# Reading an antibody interface with a ribosomal protein L51/S25/CI-B8 domain

The starting design was an antibody Fv set against a largely helical face of a ribosomal protein L51/S25/CI-B8 domain protein from Oligohymenophorea. None of these binders was made or tested; all structures and binding effects are predictions.

Target: MSSWQKLIGTNLRELRFVFCQNSQRSLGLRNYIAKNYWNLKNQNPNFPLIVRECEEADPYIIARYQYGVEKKAFAANNNEAEIENIIKTLVEQSNKVNNQMQK

Starting design: VH: EVQLVQSGAEVKKPGASVKVSCKASGYNFTLYYIHWVRQAPGQGLEWIGGINPYDGKTVYRRKFQGRVTMTADTSTSTVYMELSSLRSEDTAVYYCARLGFTGALGVWGQGTLVTVSS VL: DVQVTQSPSSLSASVGDRVTITCRSSQSIGKSNVKSYLSWYLHKPGKAPQLLIYEVSNRFSGVPDRFSGSGSGTDFTLTISSLQPEDFATYYCMQLYLPRITFGQGTKVEIK

Folding the sequences together gives this model.
Amino acid sequence: MSSWQKLIGTNLRELRFVFCQNSQRSLGLRNYIAKNYWNLKNQNPNFPLIVRECEEADPYIIARYQYGVEKKAFAANNNEAEIENIIKTLVEQSNKVNNQMQK
Amino acid sequence: EVQLVQSGAEVKKPGASVKVSCKASGYNFTLYYIHWVRQAPGQGLEWIGGINPYDGKTVYRRKFQGRVTMTADTSTSTVYMELSSLRSEDTAVYYCARLGFTGALGVWGQGTLVTVSS
Amino acid sequence: DVQVTQSPSSLSASVGDRVTITCRSSQSIGKSNVKSYLSWYLHKPGKAPQLLIYEVSNRFSGVPDRFSGSGSGTDFTLTISSLQPEDFATYYCMQLYLPRITFGQGTKVEIK
Repeated sequence: MSSWQKLIGTNLRELRFVFCQNSQRSLGLRNYIAKNYWNLKNQNPNFPLIVRECEEADPYIIARYQYGVEKKAFAANNNEAEIENIIKTLVEQSNKVNNQMQK
Repeated sequence: EVQLVQSGAEVKKPGASVKVSCKASGYNFTLYYIHWVRQAPGQGLEWIGGINPYDGKTVYRRKFQGRVTMTADTSTSTVYMELSSLRSEDTAVYYCARLGFTGALGVWGQGTLVTVSS
Repeated sequence: DVQVTQSPSSLSASVGDRVTITCRSSQSIGKSNVKSYLSWYLHKPGKAPQLLIYEVSNRFSGVPDRFSGSGSGTDFTLTISSLQPEDFATYYCMQLYLPRITFGQGTKVEIK
């Protein structure tokens, strides 16, 4: 259990995962979700973790922050560990993103 | 089209085993848990257990622990449920169903009647 | 183990009636613990169950708006605002308390 996973609901307002259910480009994100989705949801029970399977979609992850700012991270051809690092970065950068919106 | 297609009806004697298949199509097989639910004549829906096809991990209702085995074959996108030491009260329609990220069973197989009679 | 109790076990109603079915869980649902999900199903003889409501109150795709779900904590309700001929069936609530599933015993809605 990673400490950053408990911060998802505190630091973000929403996470969206978009990927193709069949393409090789989405394999890392698909596998990450297959392995980890329910664990993340259990740690953040009231937090919107949205999974969207789109035919032929390029895989990406969108984080929504406190003032409505969205950040998109492209996920194509990343393995599961790289996907985890992308999500961790999105979660951990919330202070930077939110401070930039103050002024 | 997301579908779950089950194997056909079975007639078994007490003490035997039955293995019901559930073939998935139209979606990524390893992404979703598959659960098994049965309904005996005149009874309600009863959960048996589930399997994560990604890693093969299972959870069984305590009542069935020791008598049920669930497996997944990713090469054929098929889940199997085997129930052993059959009794007459195991006579039921057996359903497989896919657990969505909503926490609900949105896609169901057509059902497989298993009849246990002497 | 989570126990889920529906009431009533059966009811008789006419087309156009408002029907209410309740579901009570031994574990609190809808609080901060995602391990608890509640959904409602319609089941007719010879057919697979059909999902109606997920996450307490969300209608599944294609489900008519006469079906609504509500509740929190341990008490949940399925409401059919104006019963139609195709709604005579047995209804089940289901709780997912990760990783386990529990069904209510069912409520049979019969024509009067």

Numbering is sequential along each chain. Binder residues carry VH or VL, and residues without a prefix belong to the target.

Target W38 lay between the antibody chains, surrounded by VH Y33, VH L99, VL Y37, VL L96 and VL L98. Nearby, VH F101 rested on I33, Y37 and V51. CDR-H1 reached Q21 and E53, CDR-H2 covered the helix around A34, and CDR-L1 met the loop at P45. Each variant was compared with the parent, the best design up to that point.

## VH Y54N and VL S32N

VH Y54, which lay against N31, A34 and K35 and hydrogen-bonded to E80, became asparagine. So did VL S32, which grazed P45 and N46. The calculation favored the pair, and this variant became the parent.

VH N54 kept A34 and K35 and traded the E80 bond for one to N31, while VL N32 settled against P45. VH N52 gained a hydrogen bond to the A34 backbone, and VH L31 lost I33. Better polar pairing along the helix may have helped, though neither change was isolated.

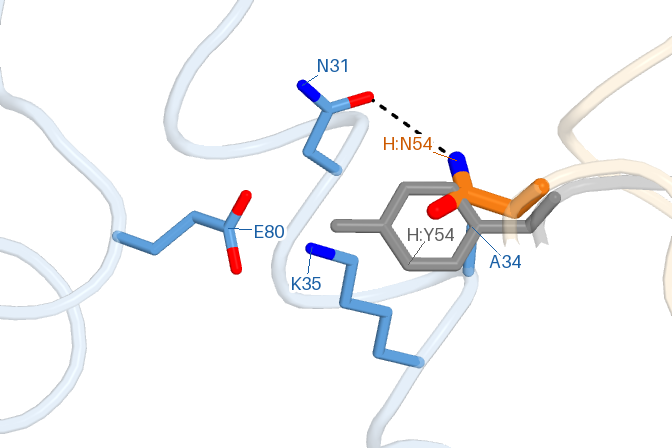
VH Y54N, with the old side chain in gray, the new in orange, and target N31, A34, K35 and E80 in blue. Each close-up shows one of several predicted models, with close polar atoms joined by dashes; only those that persist from model to model count as bonds in the text.

## VH G103R and VL S36T

Arginine replaced VH G103, at the edge of W38, and threonine replaced VL S36, which hydrogen-bonded to the P45 backbone. The variant was strongly disfavored and could not be placed reliably on the target. Glycine fits tight spaces and unusual backbone angles, so arginine may have crowded or distorted CDR-H3, although the threonine could also have contributed.

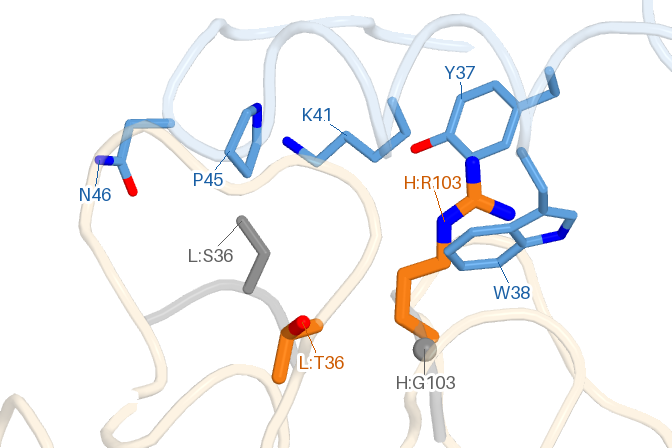
VH G103R and VL S36T laid onto the parent's pose, near target Y37, W38, K41, P45 and N46.

## VH N28A and VH T102E

VH N28, hydrogen-bonded to Q21 through both backbone and side chain, became alanine, and VH T102, which brushed W38, became glutamate. The calculation showed no clear preference, so the parent stayed.

VH A28 still touched Q21 and made a backbone hydrogen bond to E53, while VH E102 found no steady partner. Among several neighboring shifts, the VH Y27 backbone bonded to Q21, perhaps offsetting the lost bonds.

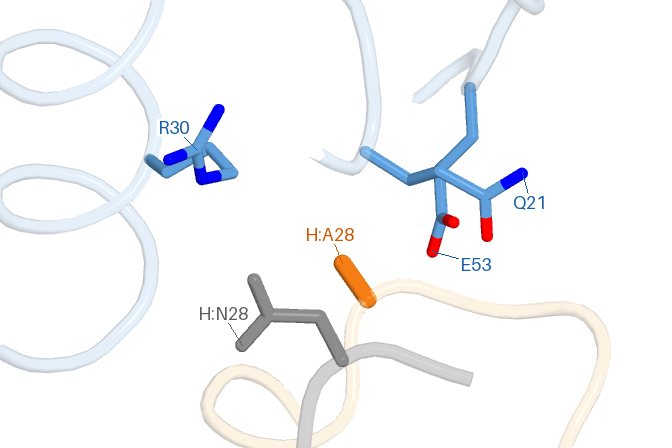
VH N28A with target Q21, R30 and E53.

## VH Y33L and VH G103V

This variant put leucine in place of VH Y33, which packed against W38, and valine in place of VH G103, which only skimmed it. It was heavily disfavored, and no dependable pose emerged. Losing an aromatic neighbor of W38, adding a branched side chain at the glycine, or both could have spoiled the fit.

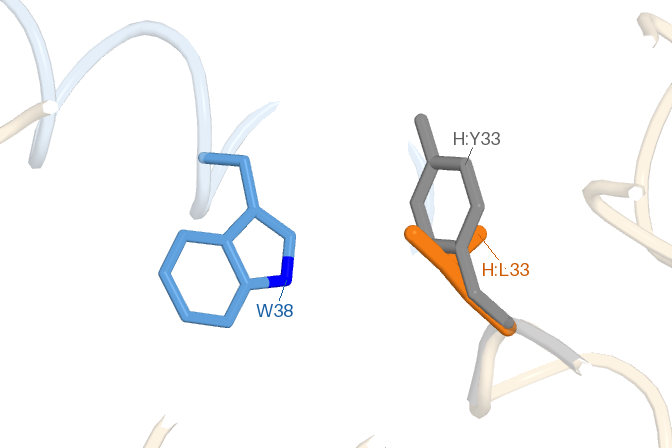
VH Y33L laid onto the parent's pose beside target W38.

## VH N28Q

VH N28, the partner of Q21, was lengthened by one methylene to glutamine. The calculation disfavored the change. VH Q28 still contacted Q21 and bonded to its backbone, but the bond from the binder's own backbone was gone. Since the alanine variant had tolerated that loss, the longer, more flexible side chain may have been the liability.

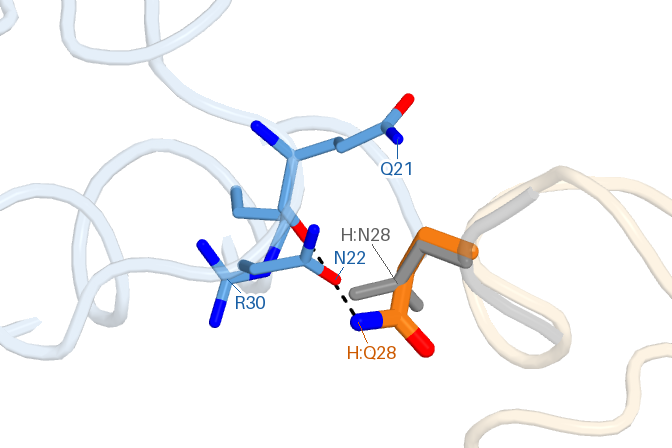
VH N28Q with target Q21, N22 and R30.

## VL N32W and VL Y37W

Tryptophan replaced both VL N32, which rested on P45, and VL Y37, which contacted W38 and K41 and bonded to the K41 backbone. The pair was strongly disfavored, leaving the pose uncertain. Tryptophan lacks tyrosine's hydroxyl, and the larger rings may have overfilled the space around CDR-L1.

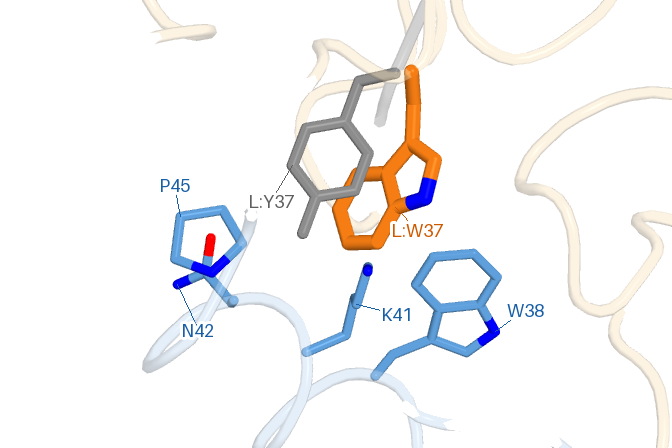
VL Y37W laid onto the parent's pose, with target W38, K41, N42 and P45.

## VH N54T and VH G103W

VH N54, bonded to N31 and lying on A34 and K35, became threonine, while VH G103 near W38 became tryptophan. The calculation disfavored this by a wide margin and gave no trustworthy pose. Chemically different replacements of VH G103 had now fared alike, suggesting a need for glycine, though each came with another change.

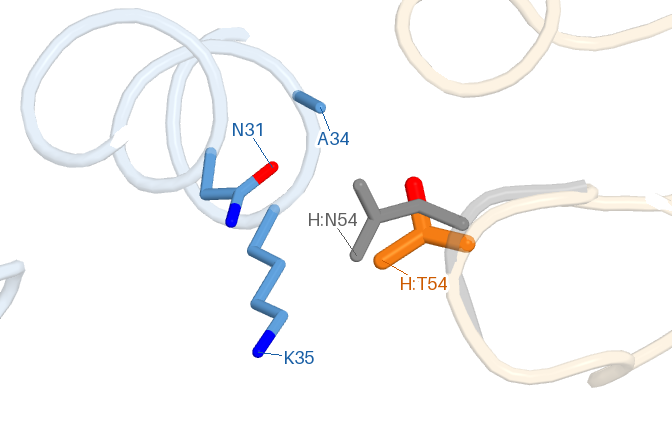
VH N54T laid onto the parent's pose, with target N31, A34 and K35.

## VL P99L

VL P99 in CDR-L3, which had no lasting contact with the target, became leucine. This change was favored and carried forward.

VL L99 packed against W38, while its neighbor VL L98 gave up that contact. Leucine reaches farther than proline and frees the backbone, so it probably offered the indole ring a better-placed nonpolar surface. Here the predicted gain belonged to a single change.

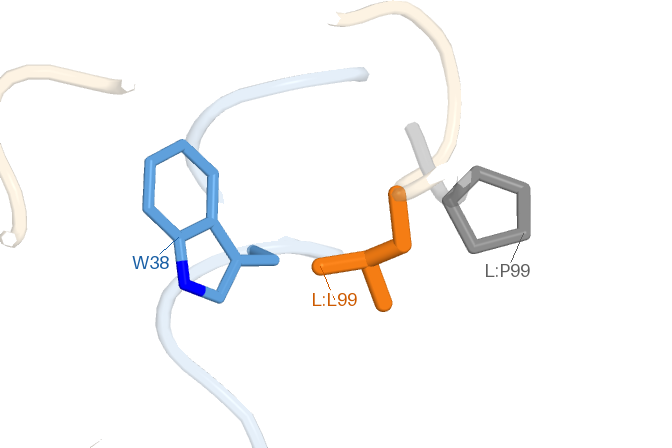
VL P99L beside target W38.

## VH G100M and VL S36F

Methionine replaced VH G100, which grazed W38, and phenylalanine replaced VL S36, which by now had no steady target contact. The result was about level, and the parent was kept. VH M100 only grazed W38 too, and VL F36 engaged nothing consistently, so the added bulk apparently contributed little.

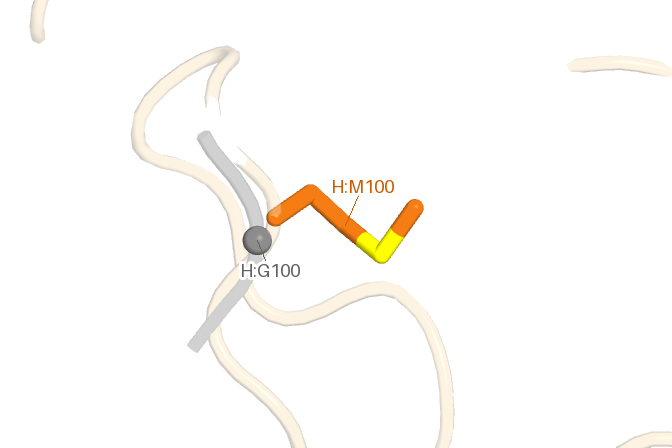
VH G100M, with no target residue close enough to be drawn.

## VH N54Y and VH G100L

VH N54, on N31, A34 and K35, returned to tyrosine, and VH G100, at the fringe of W38, became leucine. The calculation favored the combination, making it the new parent.

VH Y54 covered the same helical patch and regained the E80 hydrogen bond. VH L100 hardly touched W38, but VH F101 now packed against it, VL V34 gained F47 and P48, and VH L31 lost E53. The leucine may have acted indirectly by shaping CDR-H3. Because opposite swaps at VH position 54 each appeared in a favored pair, neither residue was shown to be superior.

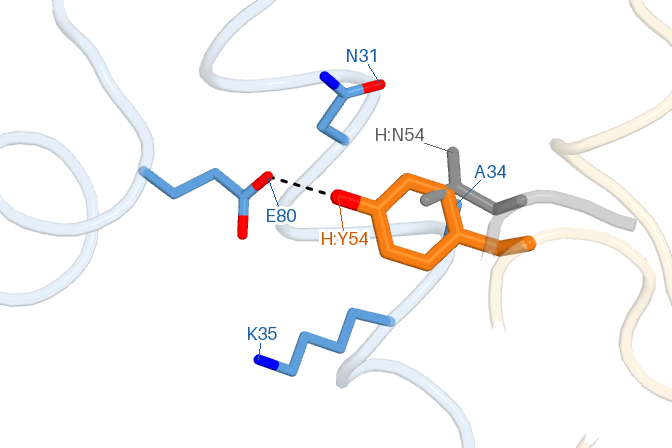
VH N54Y with target N31, A34, K35 and E80.

## VH N52F and VH L100W

VH N52, which bonded to the A34 backbone, became phenylalanine, and VH L100, marginally touching W38, became tryptophan. This variant was sharply disfavored and had no reliable placement. Phenylalanine's side chain cannot supply that hydrogen bond, and either ring may have been too large.

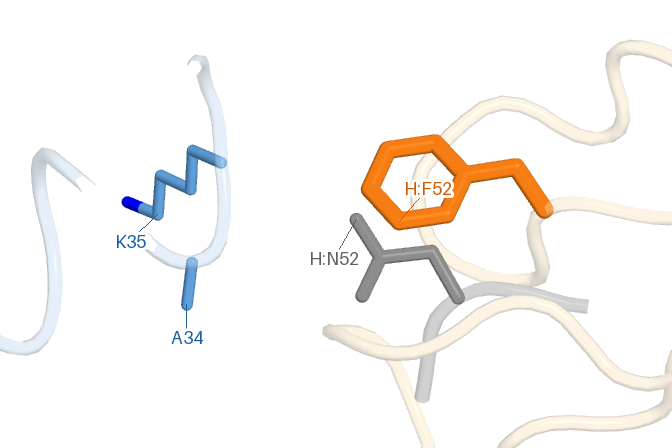
VH N52F with target A34 and K35.

## VH L31V and VH N52M

Valine replaced VH L31, which sat on F19 and A34, and methionine replaced VH N52, the partner of the A34 backbone. The calculation strongly disfavored them.

The binder adopted a different pose, with VH V31 against N46, F47 and P48 and backbone-bonded to K41, and VH M52 on I50. Altering both contacts with A34 plausibly loosened the original arrangement, and the new contacts did not compensate.

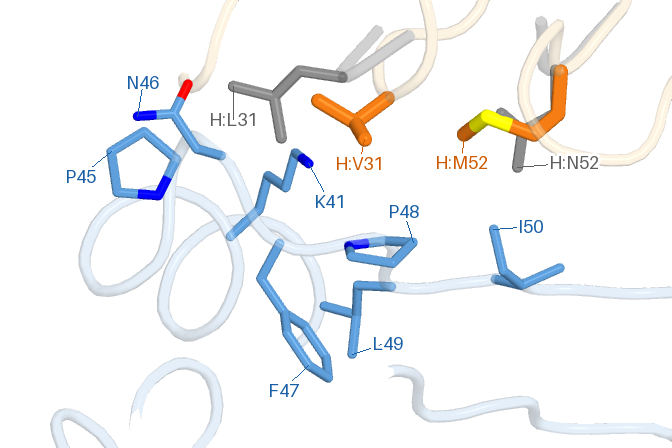
VH L31V and VH N52M, with the parent laid onto the new pose near target K41 and P45 through I50.

## VH N28T and VL V34G

VH N28, bonded to Q21, became threonine, and VL V34, lying on N46, F47 and P48, became glycine. The pair was neither favored nor disfavored, and the parent remained.

VH T28 kept a bond to the Q21 backbone, VL G34 lost the loop contacts, and VH L31 gained R30. The valine's packing may have been dispensable, unless opposing effects canceled.

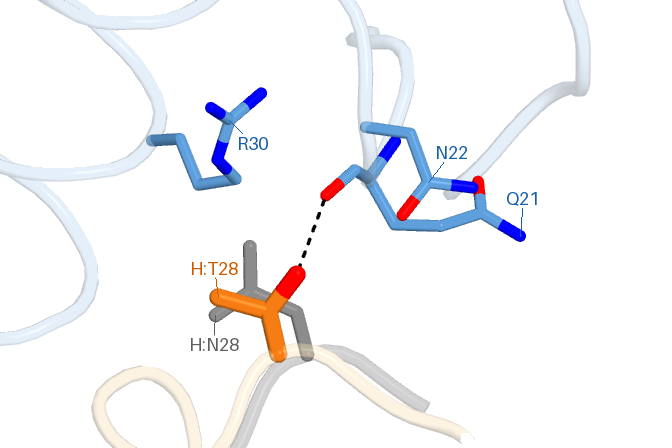
VH N28T with target Q21, N22 and R30.

## VH N28R and VL L96Y

Arginine took the place of VH N28 beside Q21, and tyrosine that of VL L96 against W38. The variant was markedly disfavored, falling far below the parent.

VH R28 preserved the Q21 bonds but brought its positive charge close to R30. VL Y96 still contacted W38, and VL V34 lost P48. Charge repulsion, a poorer fit around W38, or both could explain the drop.

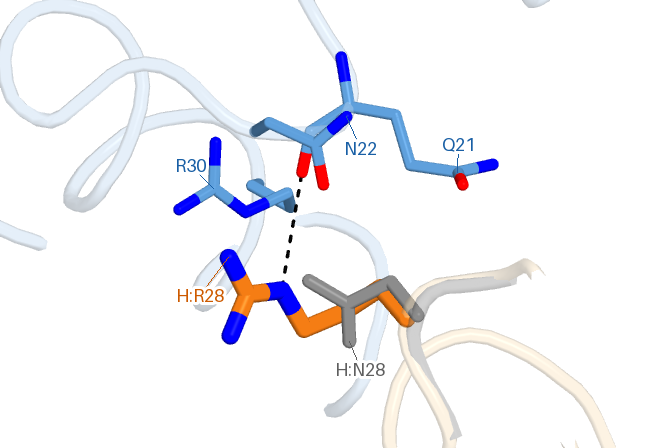
VH N28R with target Q21, N22 and R30.

## VH T30Y and VH F101V

VH T30, which brushed A34, became tyrosine, and VH F101, nestled among I33, Y37, W38 and V51, became valine. The calculation heavily disfavored the pair and settled on no convincing pose. Valine was probably too short to span that hydrophobic patch, though the tyrosine's part was unresolved.

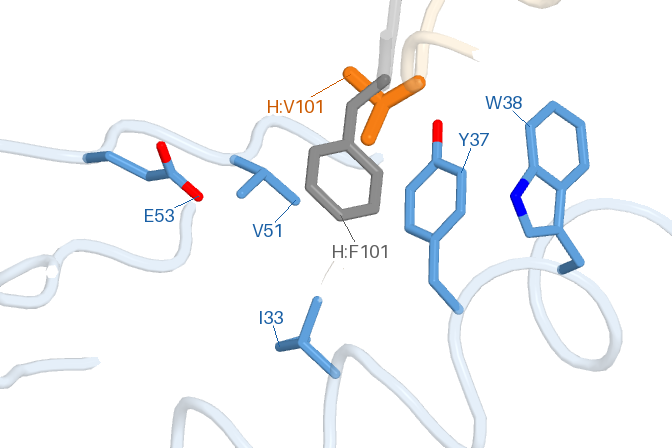
VH F101V with target I33, Y37, W38, V51 and E53.

## VH F101V and VL V34M

VH F101, on that same patch, again became valine, while VL V34, on N46, F47 and P48, became methionine. This too was strongly disfavored, with no secure pose. Similar losses with different companions pointed to the missing phenylalanine, without isolating it.

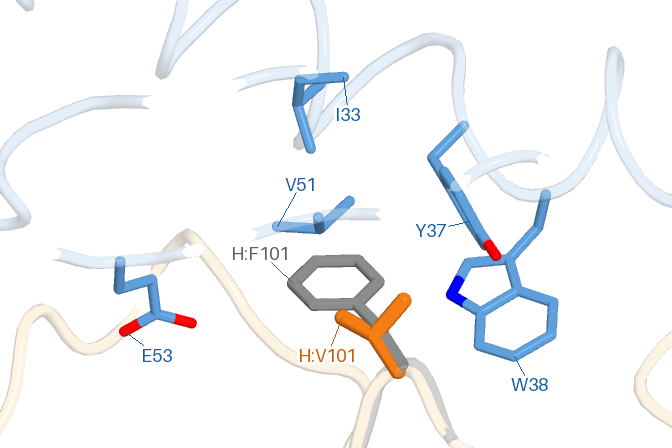
VH F101V laid onto the parent's pose, with target I33, Y37, W38, V51 and E53.

## The best design and what this target wants

The best design carried VH G100L, VL S32N and VL P99L, with VH Y54 restored. The calculation strongly favored it over the start and modelled its interface with confidence.

Final design: VH: EVQLVQSGAEVKKPGASVKVSCKASGYNFTLYYIHWVRQAPGQGLEWIGGINPYDGKTVYRRKFQGRVTMTADTSTSTVYMELSSLRSEDTAVYYCARLLFTGALGVWGQGTLVTVSS VL: DVQVTQSPSSLSASVGDRVTITCRSSQSIGKNNVKSYLSWYLHKPGKAPQLLIYEVSNRFSGVPDRFSGSGSGTDFTLTISSLQPEDFATYYCMQLYLLRITFGQGTKVEIK

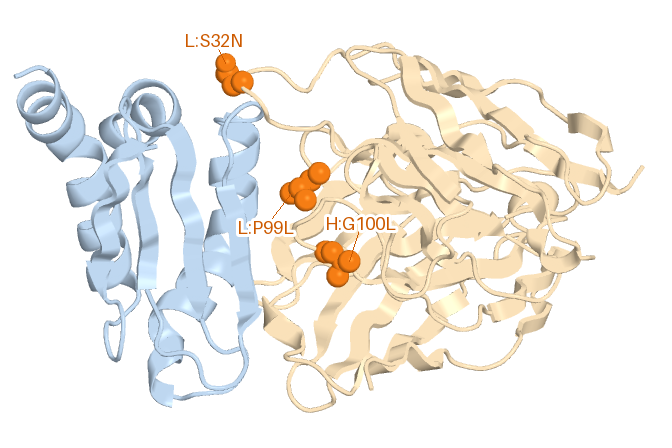
The whole final complex, with the target in pale blue, the binder in pale orange and side chains that differ from the start as orange spheres.

The predictions favored an aromatic and aliphatic enclosure for W38, built from VH Y33, VH L99, VL Y37, VL L96 and VL L99, the last being the only improvement isolated. They also favored a large hydrophobic ring at VH F101, reaching from W38 to I33, Y37 and V51.

Around this core, the preferred design placed nonpolar VH L31 on F19 and A34, compact amides at VH N28 and VH N52 to bond with Q21 and the A34 backbone, and tyrosines at VH Y32 and VH Y54 to bond with E53 and E80.

The calculations argued against replacing VH G103, shrinking VH F101, making VH N52 large and nonpolar, crowding CDR-L1 with tryptophans, or putting a long or positive side chain at VH position 28 near R30. Most of these cautions came from paired changes, so they are firmest where different variants agreed.